Editing an antibody Fv against a carrier domain-containing protein

The target is a carrier domain-containing protein from Gammaproteobacteria, possibly a single domain of it.

Target sequence: MDKSRVIDILKRIIAEDLDLNIGYDQIDDAASFLEDGLALDSISMAEFINLLEGRFQIRILDEDLETATFCSLDSVAALVQARMAERACEVEA

Starting Fv, numbered sequentially along its heavy (H:) and light (L:) chains, with unprefixed residues below belonging to the target: VH: EVKLVESGGGLVKPGGSLKLSCAASGFTKKVRQMSWIRQTPEKRLEWVATISNRGGNKYYPDSVKGRFTISKDNARNTLYLQMSSLRSGDTALYYCTRVYKGYPPTRVWGQGTTVTVSS VL: DVLMTQTPLSLPVSLGDQASISCRSSQSSQFALLFANLEWYLQKPGQSPKLLIYKISNRASGVPDRFSGSGSGTDFTLKISRVEAEDLGVYYCFQLFRRSETFGSGTKLEIK

This is the structural model for those sequences.
Amino acid sequence: MDKSRVIDILKRIIAEDLDLNIGYDQIDDAASFLEDGLALDSISMAEFINLLEGRFQIRILDEDLETATFCSLDSVAALVQARMAERACEVEA
Amino acid sequence: EVKLVESGGGLVKPGGSLKLSCAASGFTKKVRQMSWIRQTPEKRLEWVATISNRGGNKYYPDSVKGRFTISKDNARNTLYLQMSSLRSGDTALYYCTRVYKGYPPTRVWGQGTTVTVSS
Amino acid sequence: DVLMTQTPLSLPVSLGDQASISCRSSQSSQFALLFANLEWYLQKPGQSPKLLIYKISNRASGVPDRFSGSGSGTDFTLKISRVEAEDLGVYYCFQLFRRSETFGSGTKLEIK
Repeated sequence: MDKSRVIDILKRIIAEDLDLNIGYDQIDDAASFLEDGLALDSISMAEFINLLEGRFQIRILDEDLETATFCSLDSVAALVQARMAERACEVEA
Repeated sequence: EVKLVESGGGLVKPGGSLKLSCAASGFTKKVRQMSWIRQTPEKRLEWVATISNRGGNKYYPDSVKGRFTISKDNARNTLYLQMSSLRSGDTALYYCTRVYKGYPPTRVWGQGTTVTVSS
Repeated sequence: DVLMTQTPLSLPVSLGDQASISCRSSQSSQFALLFANLEWYLQKPGQSPKLLIYKISNRASGVPDRFSGSGSGTDFTLKISRVEAEDLGVYYCFQLFRRSETFGSGTKLEIK
């Protein structure tokens, strides 16, 4: 799955599933999840991670949760792609 | 105004099982998550289980994992806690809580139901 | 598992005194700390806990301005500028991150 498709799915989670009152078209690919952007609280962050794990059939470990990653939606999408690639290798083994 | 009422507590022997219920009534906003939190005789507040609103994901601390199961019935607006392999350390007042959408998110507590695990 | 350590466990005061309660989180992840919604609750005898402070320093609706919260990183403080009889009870700090809801050990505020 290419990065633009991952970003599309992540934006839909944010716009439709988290009740943040943010429309799909208001979400920039460079959007931060931190206070300088979307400013997710602890509950919304937990929901977001759970939903993306389900949508992409991956696991996000606590050590994957880094400020550098969550300062942009593009970086989160790259993390998702990396975990999808690892998942695919594990299934074939 | 949302009101949470727990039930199903009682006296049970070690190794026994018990199912708690929590019915919600009154004005209802969108629920973000639901949890069971217990208060020990020493007045410690301990988180016991959480169920997320979406997908029904369930989370437990290690102390109860494998012994307790949280579940919900949305049609009846009811939260459950199935407890098994009960130990004396599980003796507590069990609160049902819900976190509702809002700024700040609002946590509502019931009055609790008492579980006593004794020989 | 995250631990929330409160000090003191018991705080005897006279009415009108200032009171100060400390809470320390064992959560060391810088990312988790940015999203920590540090809260303070008061539980009066025979009642369920009630929210006093959310997001470190914001008073919940109806909470008097004699209550103030502060802190950053892993260390947090609740202060009561002039203790009144209605303030007596057990105070808990609270943090939620991802899959864990953690309460502090509790501080009993009581009259000398």

Nothing here was measured: every structure and every effect on binding is a computed prediction.

1. Q: The starting design is the baseline. H:Arg54 in CDR-H2 forms a salt bridge with Asp17 and lies against Leu51, while L:Leu34 in CDR-L1 grazes Thr67. What do H:Arg54Gln and L:Leu34Phe do together? A: The mutant is predicted to bind far more weakly and cannot be placed reliably on the target. Lost charge, added bulk or their combination could be responsible.

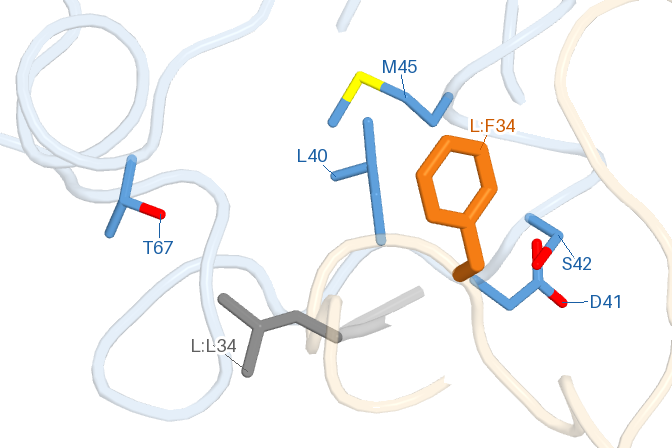
L:Leu34Phe laid onto the baseline pose near Met45 and Thr67, with the old side chain gray, the new one orange and target residues blue. Each close-up shows one of several predicted models, with close polar atoms joined by dashes; the discussion ignores those that don't recur across predictions.

2. Q: H:Tyr59 in CDR-H2 hydrogen-bonds to Asn50. How does H:Tyr59His fare? A: The edit is predicted to be neutral. The shorter histidine only brushes Asn50, and L:Arg99 comes near the like-charged target Arg59. The hydrogen bond appears dispensable in this baseline.

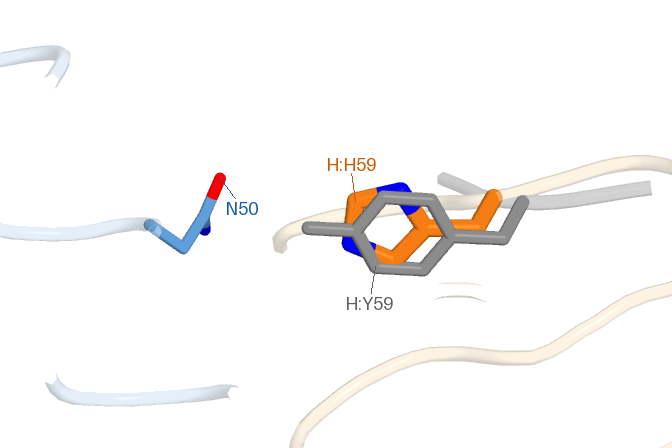
H:Tyr59His beside Asn50.

3. Q: In CDR-L3, L:Arg98 forms salt bridges with Glu53 and Asp62, hydrogen-bonds to the Ile60 backbone and rests against Leu65. L:Arg99 also pairs with Glu53. What follows from L:Arg98His with L:Arg99Tyr? A: The modelled interface deteriorates sharply, leaving no dependable pose. Removing both positive charges from an acidic patch is the likely cause, though their shares cannot be separated.

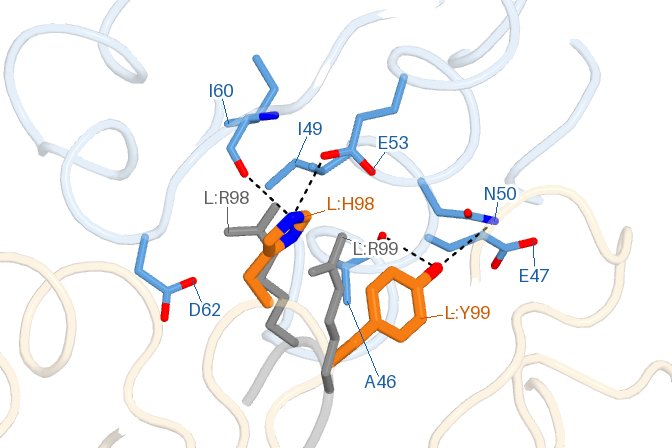
L:Arg98His and L:Arg99Tyr near Glu53, Ile60 and Asp62.

4. Q: H:Lys30 in CDR-H1 makes a salt bridge with Asp19. What is the effect of H:Lys30Asn? A: Predicted binding is about the same. The asparagine makes no lasting contact, but H:Arg54 now pairs with Asp19, which may compensate.

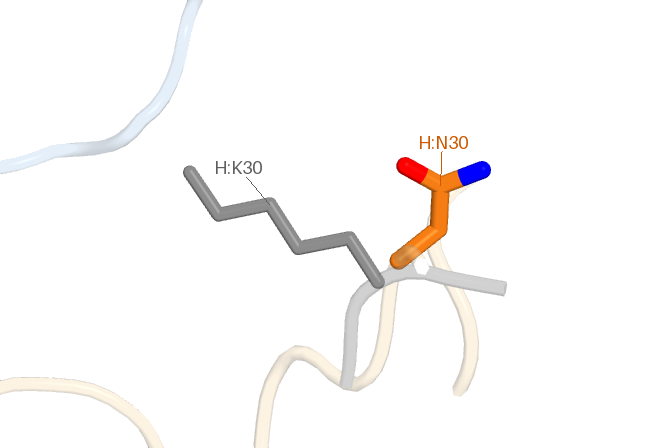
H:Lys30Asn, with the old binder laid onto the new pose and no target residue close enough to draw.

5. Q: H:Arg54 touches Leu51 and pairs with Asp17. What happens with H:Arg54Lys alone? A: The modelled interface holds level. Lysine lies against Asp17 without the salt bridge, H:Tyr59 settles against Asn50, and H:Lys101 loses its packing with Asp19. Arginine's particular contacts seem replaceable.

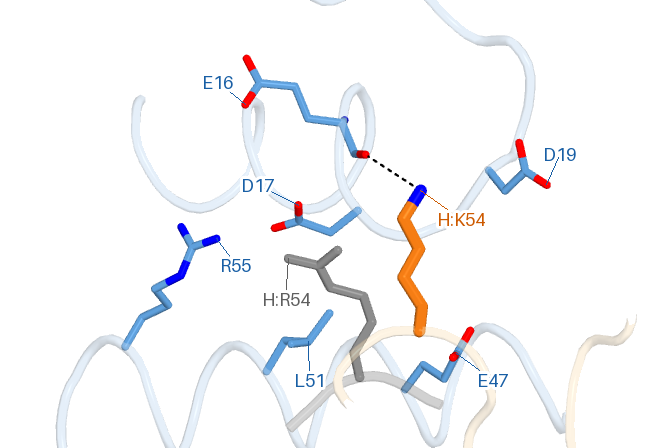
H:Arg54Lys near Asp17, Asp19 and Leu51.

6. Q: L:Phe35 in CDR-L1 sits against the target's hydrophobic Leu34, Leu40 and Met45. How does L:Phe35Pro fare alongside H:Arg54His, at the position facing Asp17 and Leu51? A: This mutant is predicted to bind more weakly, and its placement is uncertain. Proline may distort the loop, and histidine is shorter and mostly uncharged, but neither edit is isolated.

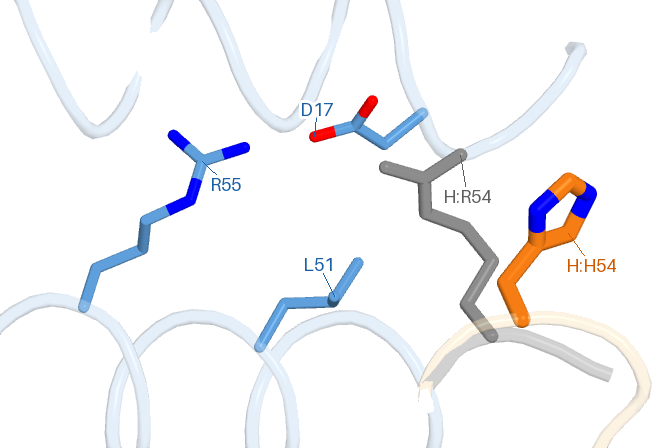
H:Arg54His laid onto the baseline pose near Asp17, Leu51 and Arg55.

7. Q: L:Leu96 in CDR-L3 nestles against Ser42 and Ile43. What does L:Leu96Trp do? A: It is predicted to be deleterious. No trustworthy pose emerges, so contacts offer no explanation, but tryptophan may be too large for this spot at the start of a target helix.

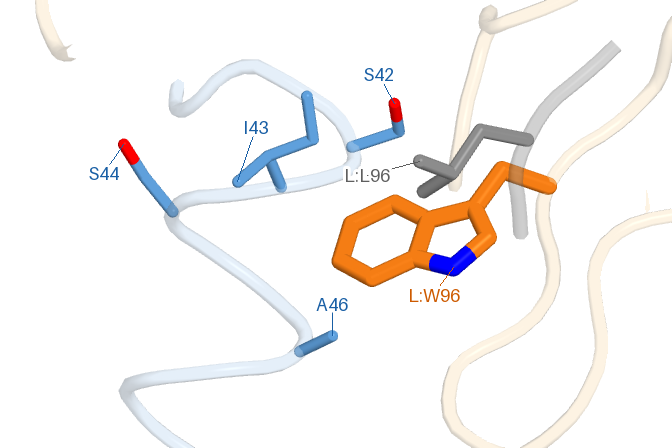
L:Leu96Trp near Ser42, Ile43 and Ala46.

8. Q: H:Gln33 in CDR-H1 skims Ile43, and L:Phe31 in CDR-L1 contacts Met45, Leu65, Glu66 and Phe70. What comes of H:Gln33Phe with L:Phe31Thr? A: The modelled interface deteriorates, with no settled binding arrangement. Threonine probably covers less of the hydrophobic patch, although the new phenylalanine could also crowd Ile43.

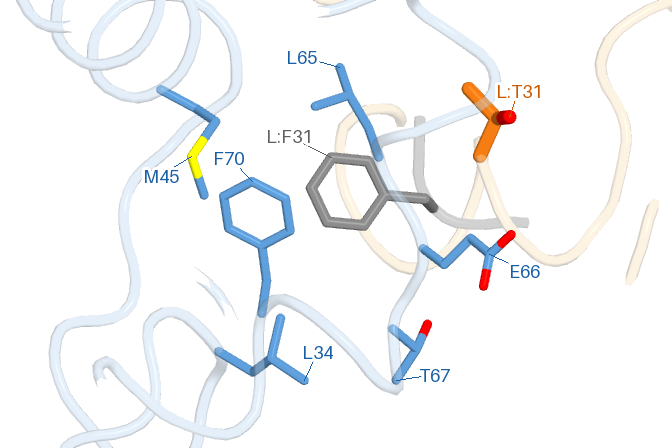
L:Phe31Thr near Met45, Leu65, Glu66 and Phe70.

9. Q: H:Lys101 in CDR-H3 lies against Asp19 and forms a salt bridge with it. How does H:Lys101Ile fare with L:Phe31Leu, in the patch around Met45 and Phe70? A: Weaker binding is predicted. Isoleucine still touches Asp19 but cannot pair with its charge, and leucine meets only Met45 and Ala46. The pose shifts: L:Gln30 gains Asp62 and Leu65, but L:Phe97 leaves Leu65 and L:Arg98 loses its bridge to Asp62. Either edit could drive this.

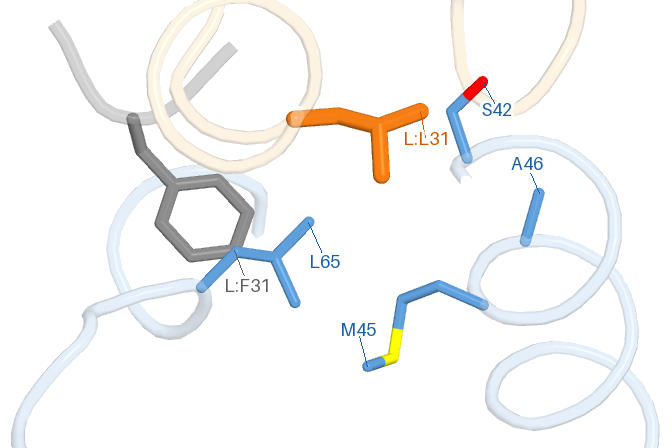
L:Phe31Leu near Met45, Ala46 and Leu65, with the old binder laid onto the new pose.

10. Q: L:Phe31 and L:Arg98 both touch Leu65, and the arginine also pairs with Glu53 and Asp62. What about L:Phe31Val with L:Arg98Ser? A: The pair is predicted to be deleterious, and the model finds no convincing placement. Both side chains shrink, plausibly giving up hydrophobic cover and charge pairing at once.

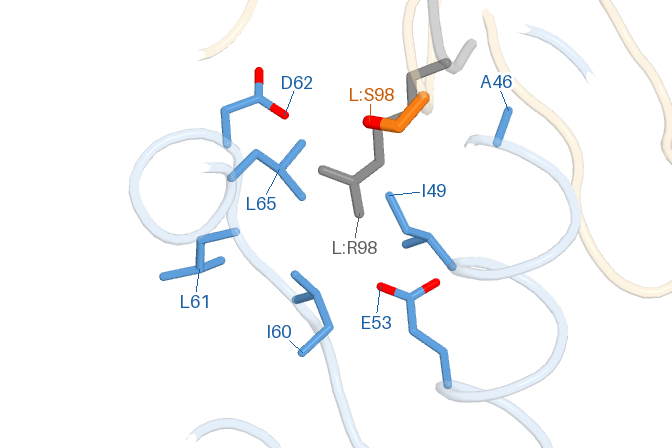
L:Arg98Ser near Glu53, Ile60, Asp62 and Leu65.

11. Q: L:Leu34 has only a glancing contact with Thr67, while L:Arg98 spans Glu53 and Asp62. How do L:Leu34Asn and L:Arg98Gln fare? A: The mutant is predicted to bind much more weakly, without a reliable pose. Glutamine can hydrogen-bond but cannot form salt bridges, making it the likelier culprit, though the asparagine may contribute.

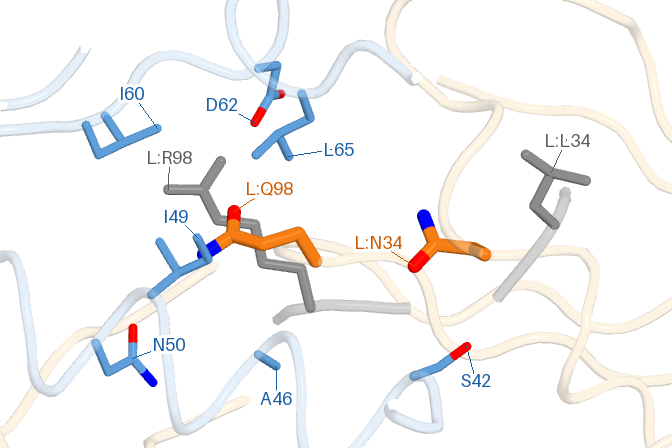
L:Arg98Gln and L:Leu34Asn near Ile49, Ile60, Asp62 and Leu65.

12. Q: H:Arg32 in CDR-H1 forms a salt bridge with Asp41, touches Ile43 and hydrogen-bonds to Ser44. What does H:Arg32Asn do? A: It is predicted to be neutral. Asparagine only grazes Ile43, and H:Lys101 loses its bridge to Asp19. In the shifted pose, however, H:Gln33 meets Ile43, the H:Gly102 backbone hydrogen-bonds to Asp41, and H:Tyr103 leans on Asp41. These neighbors apparently make up the difference.

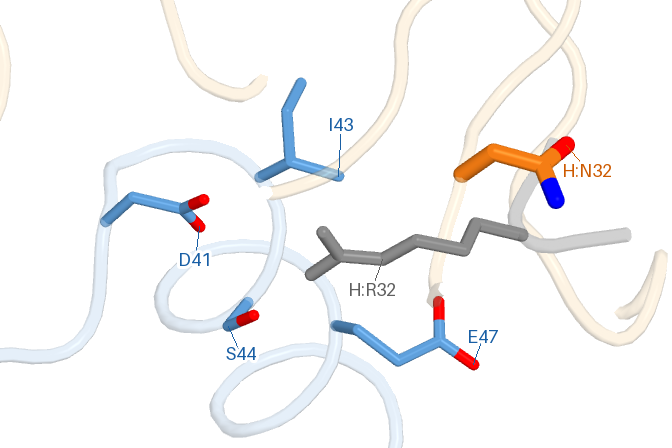
H:Arg32Asn near Asp41, Ile43 and Ser44.

13. Q: H:Arg54 pairs with Asp17, and L:Arg99 with Glu53. What results from H:Arg54Ser with L:Arg99Leu? A: Predicted binding changes little. Serine makes no persistent contact, while leucine lies along Ala46, Glu47 and Asn50. The pose moves, H:Tyr59 switches its hydrogen bond from Asn50 to Glu47, and H:Gln33 reaches Ile43, while H:Lys30 and H:Lys101 lose contacts with Asp19. New packing may offset the lost charges.

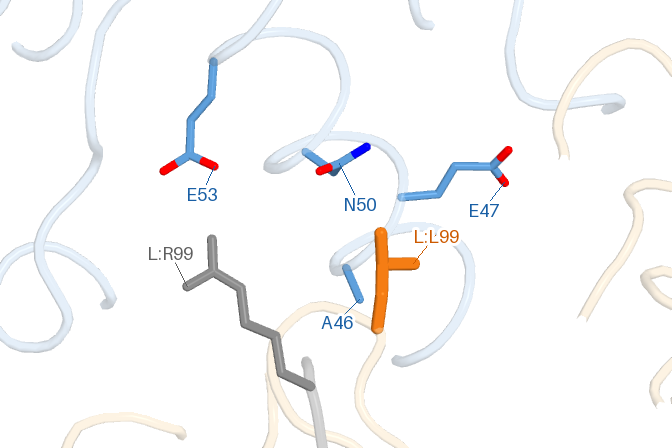
L:Arg99Leu near Ala46, Glu47, Asn50 and Glu53.

14. Q: L:Leu34 brushes Thr67, and L:Phe35 covers the target's Leu34, Leu40 and Met45. What if they trade side chains, as L:Leu34Phe and L:Phe35Leu? A: The swap is predicted to be neutral. In a shifted pose, the new phenylalanine meets Met45, Ile49 and Leu65, while the leucine has no stable partner. One ring seems to substitute for the other. L:Leu34Phe is thus tolerated here, so its role in mutant 1 remains unclear.

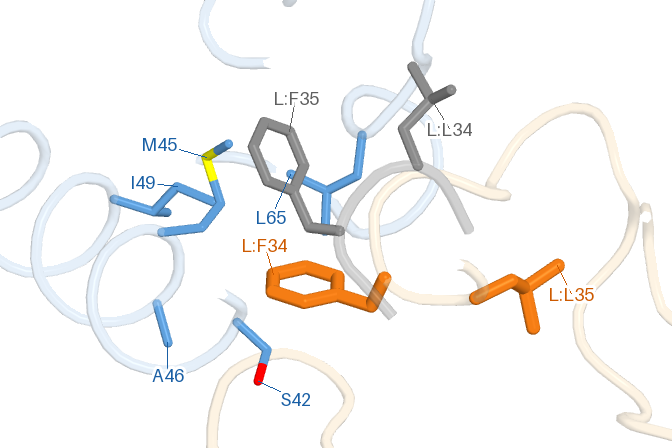
L:Leu34Phe and L:Phe35Leu near Met45, Ile49 and Leu65, with the old binder laid onto the new pose.

15. Q: H:Arg54 faces Asp17 and Leu51, and L:Phe35 the hydrophobic patch around Leu40 and Met45. How does H:Arg54Lys fare with L:Phe35Gln? A: This mutant is predicted to bind more tightly and becomes the baseline. Lysine hydrogen-bonds to the Glu16 backbone and touches Asp19, while glutamine rests on Ala46. H:Asn57 and H:Tyr59 gain hydrogen bonds to Glu47 and H:Pro105 meets Asp41, although L:Arg98 leaves Leu65 and L:Arg99 loses its bridge to Glu53. Since H:Arg54Lys alone was neutral, the gain probably requires the glutamine, alone or in combination, perhaps by letting other loops seat better.

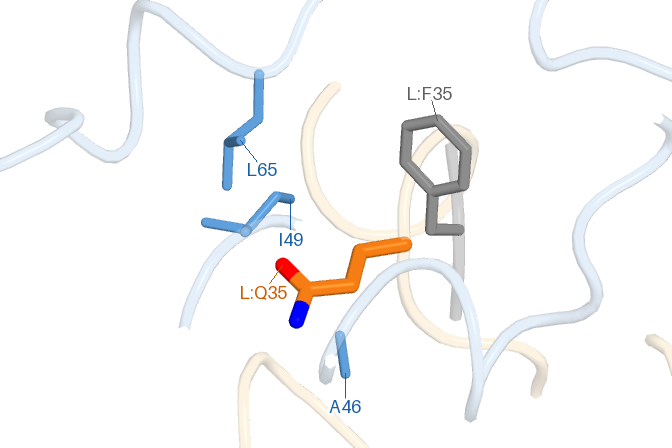
L:Phe35Gln near Ala46, Ile49 and Leu65, with the old binder laid onto the new pose.

16. Q: In this baseline, H:Tyr59 lies against Glu47 and Asn50 and hydrogen-bonds to both, while L:Arg98 holds Glu53, Asp62 and the Ile60 backbone. What do H:Tyr59Phe and L:Arg98Ser do? A: The modelled interface deteriorates severely, and no credible pose remains. Losing the hydroxyl and the positive charge probably removes polar anchors from both chains, with neither loss tested alone.

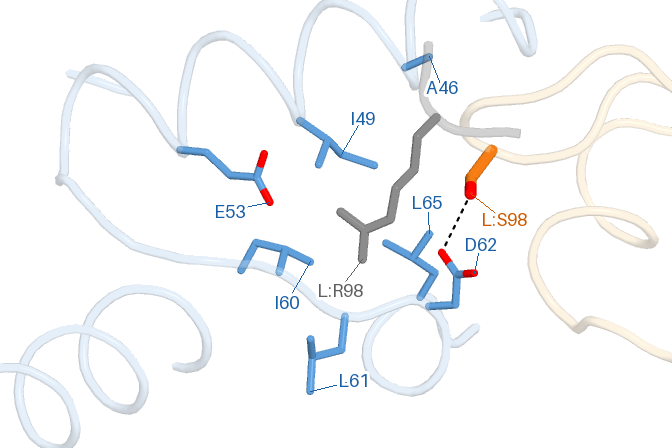
L:Arg98Ser near Glu53, Ile60 and Asp62.

17. Q: H:Pro105 in CDR-H3 sits against Asp41 and Ile43. What is the effect of H:Pro105Leu? A: The edit is predicted to be beneficial and joins the baseline. Leucine keeps the same partners, and H:Arg32 gains a hydrogen bond to the Asp19 backbone as H:Lys54 loses its bond to Glu16. Leucine may cover Ile43 more fully or free the loop's backbone, but the contacts do not settle which.

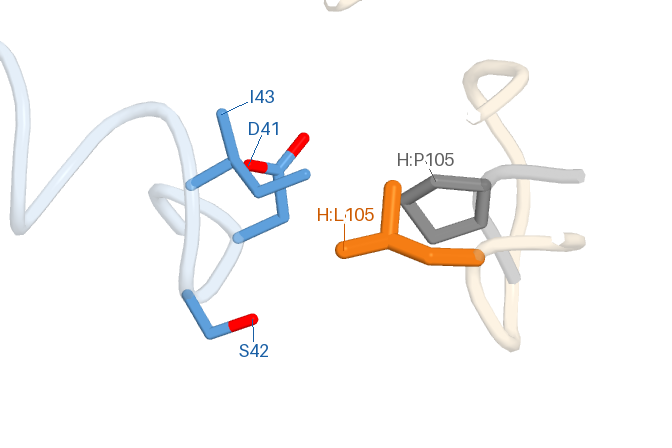
H:Pro105Leu near Asp41, Ser42 and Ile43.

18. Q: In CDR-H2, H:Ser52 lightly touches Glu47, and H:Asn57 hydrogen-bonds to it. How do H:Ser52Thr and H:Asn57Leu fare? A: Far weaker binding is predicted. Threonine makes no consistent contact, and leucine merely skims Asn50. H:Tyr59 also loses Glu47, and H:Arg32 loses the Asp19 backbone, though H:Lys54 regains Glu16. Dismantling the hydrogen bonds around Glu47 is the likely reason, with blame not assignable to one edit.

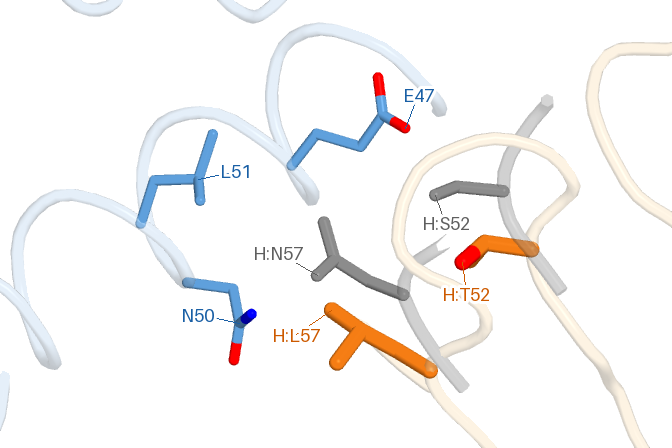
H:Asn57Leu and H:Ser52Thr near Glu47, Asn50 and Leu51.

The best design is mutant 17, carrying H:Arg54Lys, L:Phe35Gln and H:Pro105Leu. It is predicted to bind far more tightly than the start, with moderate confidence in the modelled interface.

Final sequence: VH: EVKLVESGGGLVKPGGSLKLSCAASGFTKKVRQMSWIRQTPEKRLEWVATISNKGGNKYYPDSVKGRFTISKDNARNTLYLQMSSLRSGDTALYYCTRVYKGYPLTRVWGQGTTVTVSS VL: DVLMTQTPLSLPVSLGDQASISCRSSQSSQFALLQANLEWYLQKPGQSPKLLIYKISNRASGVPDRFSGSGSGTDFTLKISRVEAEDLGVYYCFQLFRRSETFGSGTKLEIK

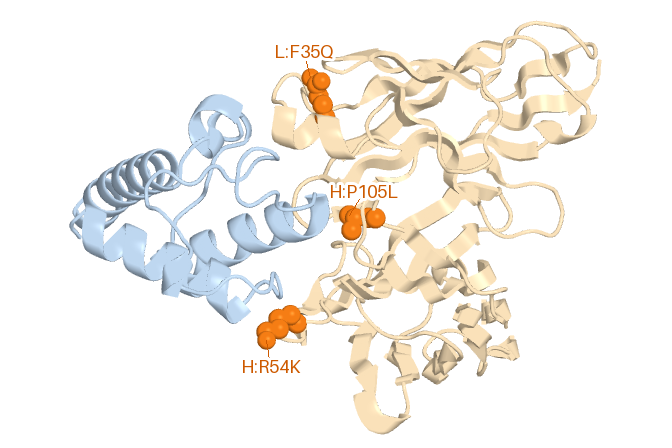
The final complex, with the target pale blue, the binder pale orange and the changed side chains as orange spheres.

The predictions favor a binder that meets this acidic surface with well-placed positive charges and hydrogen-bond donors. The strongest case is for arginine at L:98, engaging Glu53, Asp62 and the Ile60 backbone: every mutant lacking it fared worse, although each carried a second edit. Glu47 appears to suit polar partners, H:Asn57 and H:Tyr59, with L:Arg99 adding a salt bridge in the final model. H:Lys54, H:Lys101 and H:Arg32 serve the acidic stretch of Asp17 and Asp19 and the nearby Asp41. Charges at H:30, H:32, H:54 and L:99 could each be lost in some setting at little predicted cost.

Around Ile43, the predictions favor medium aliphatic side chains, with leucine at L:96 and H:105. In CDR-L1 they favor keeping L:Phe31, though it too was only edited in pairs, and glutamine at L:35 alongside H:Lys54. In the final model, L:Phe31 lies by Asp62, Glu63 and Glu66, while L:Leu33 covers Leu65 and Phe70 and L:Leu34 also meets Leu65. The predictions argue against tryptophan at L:96, against removing the charge at L:98, and against stripping hydrogen-bond donors from around Glu47.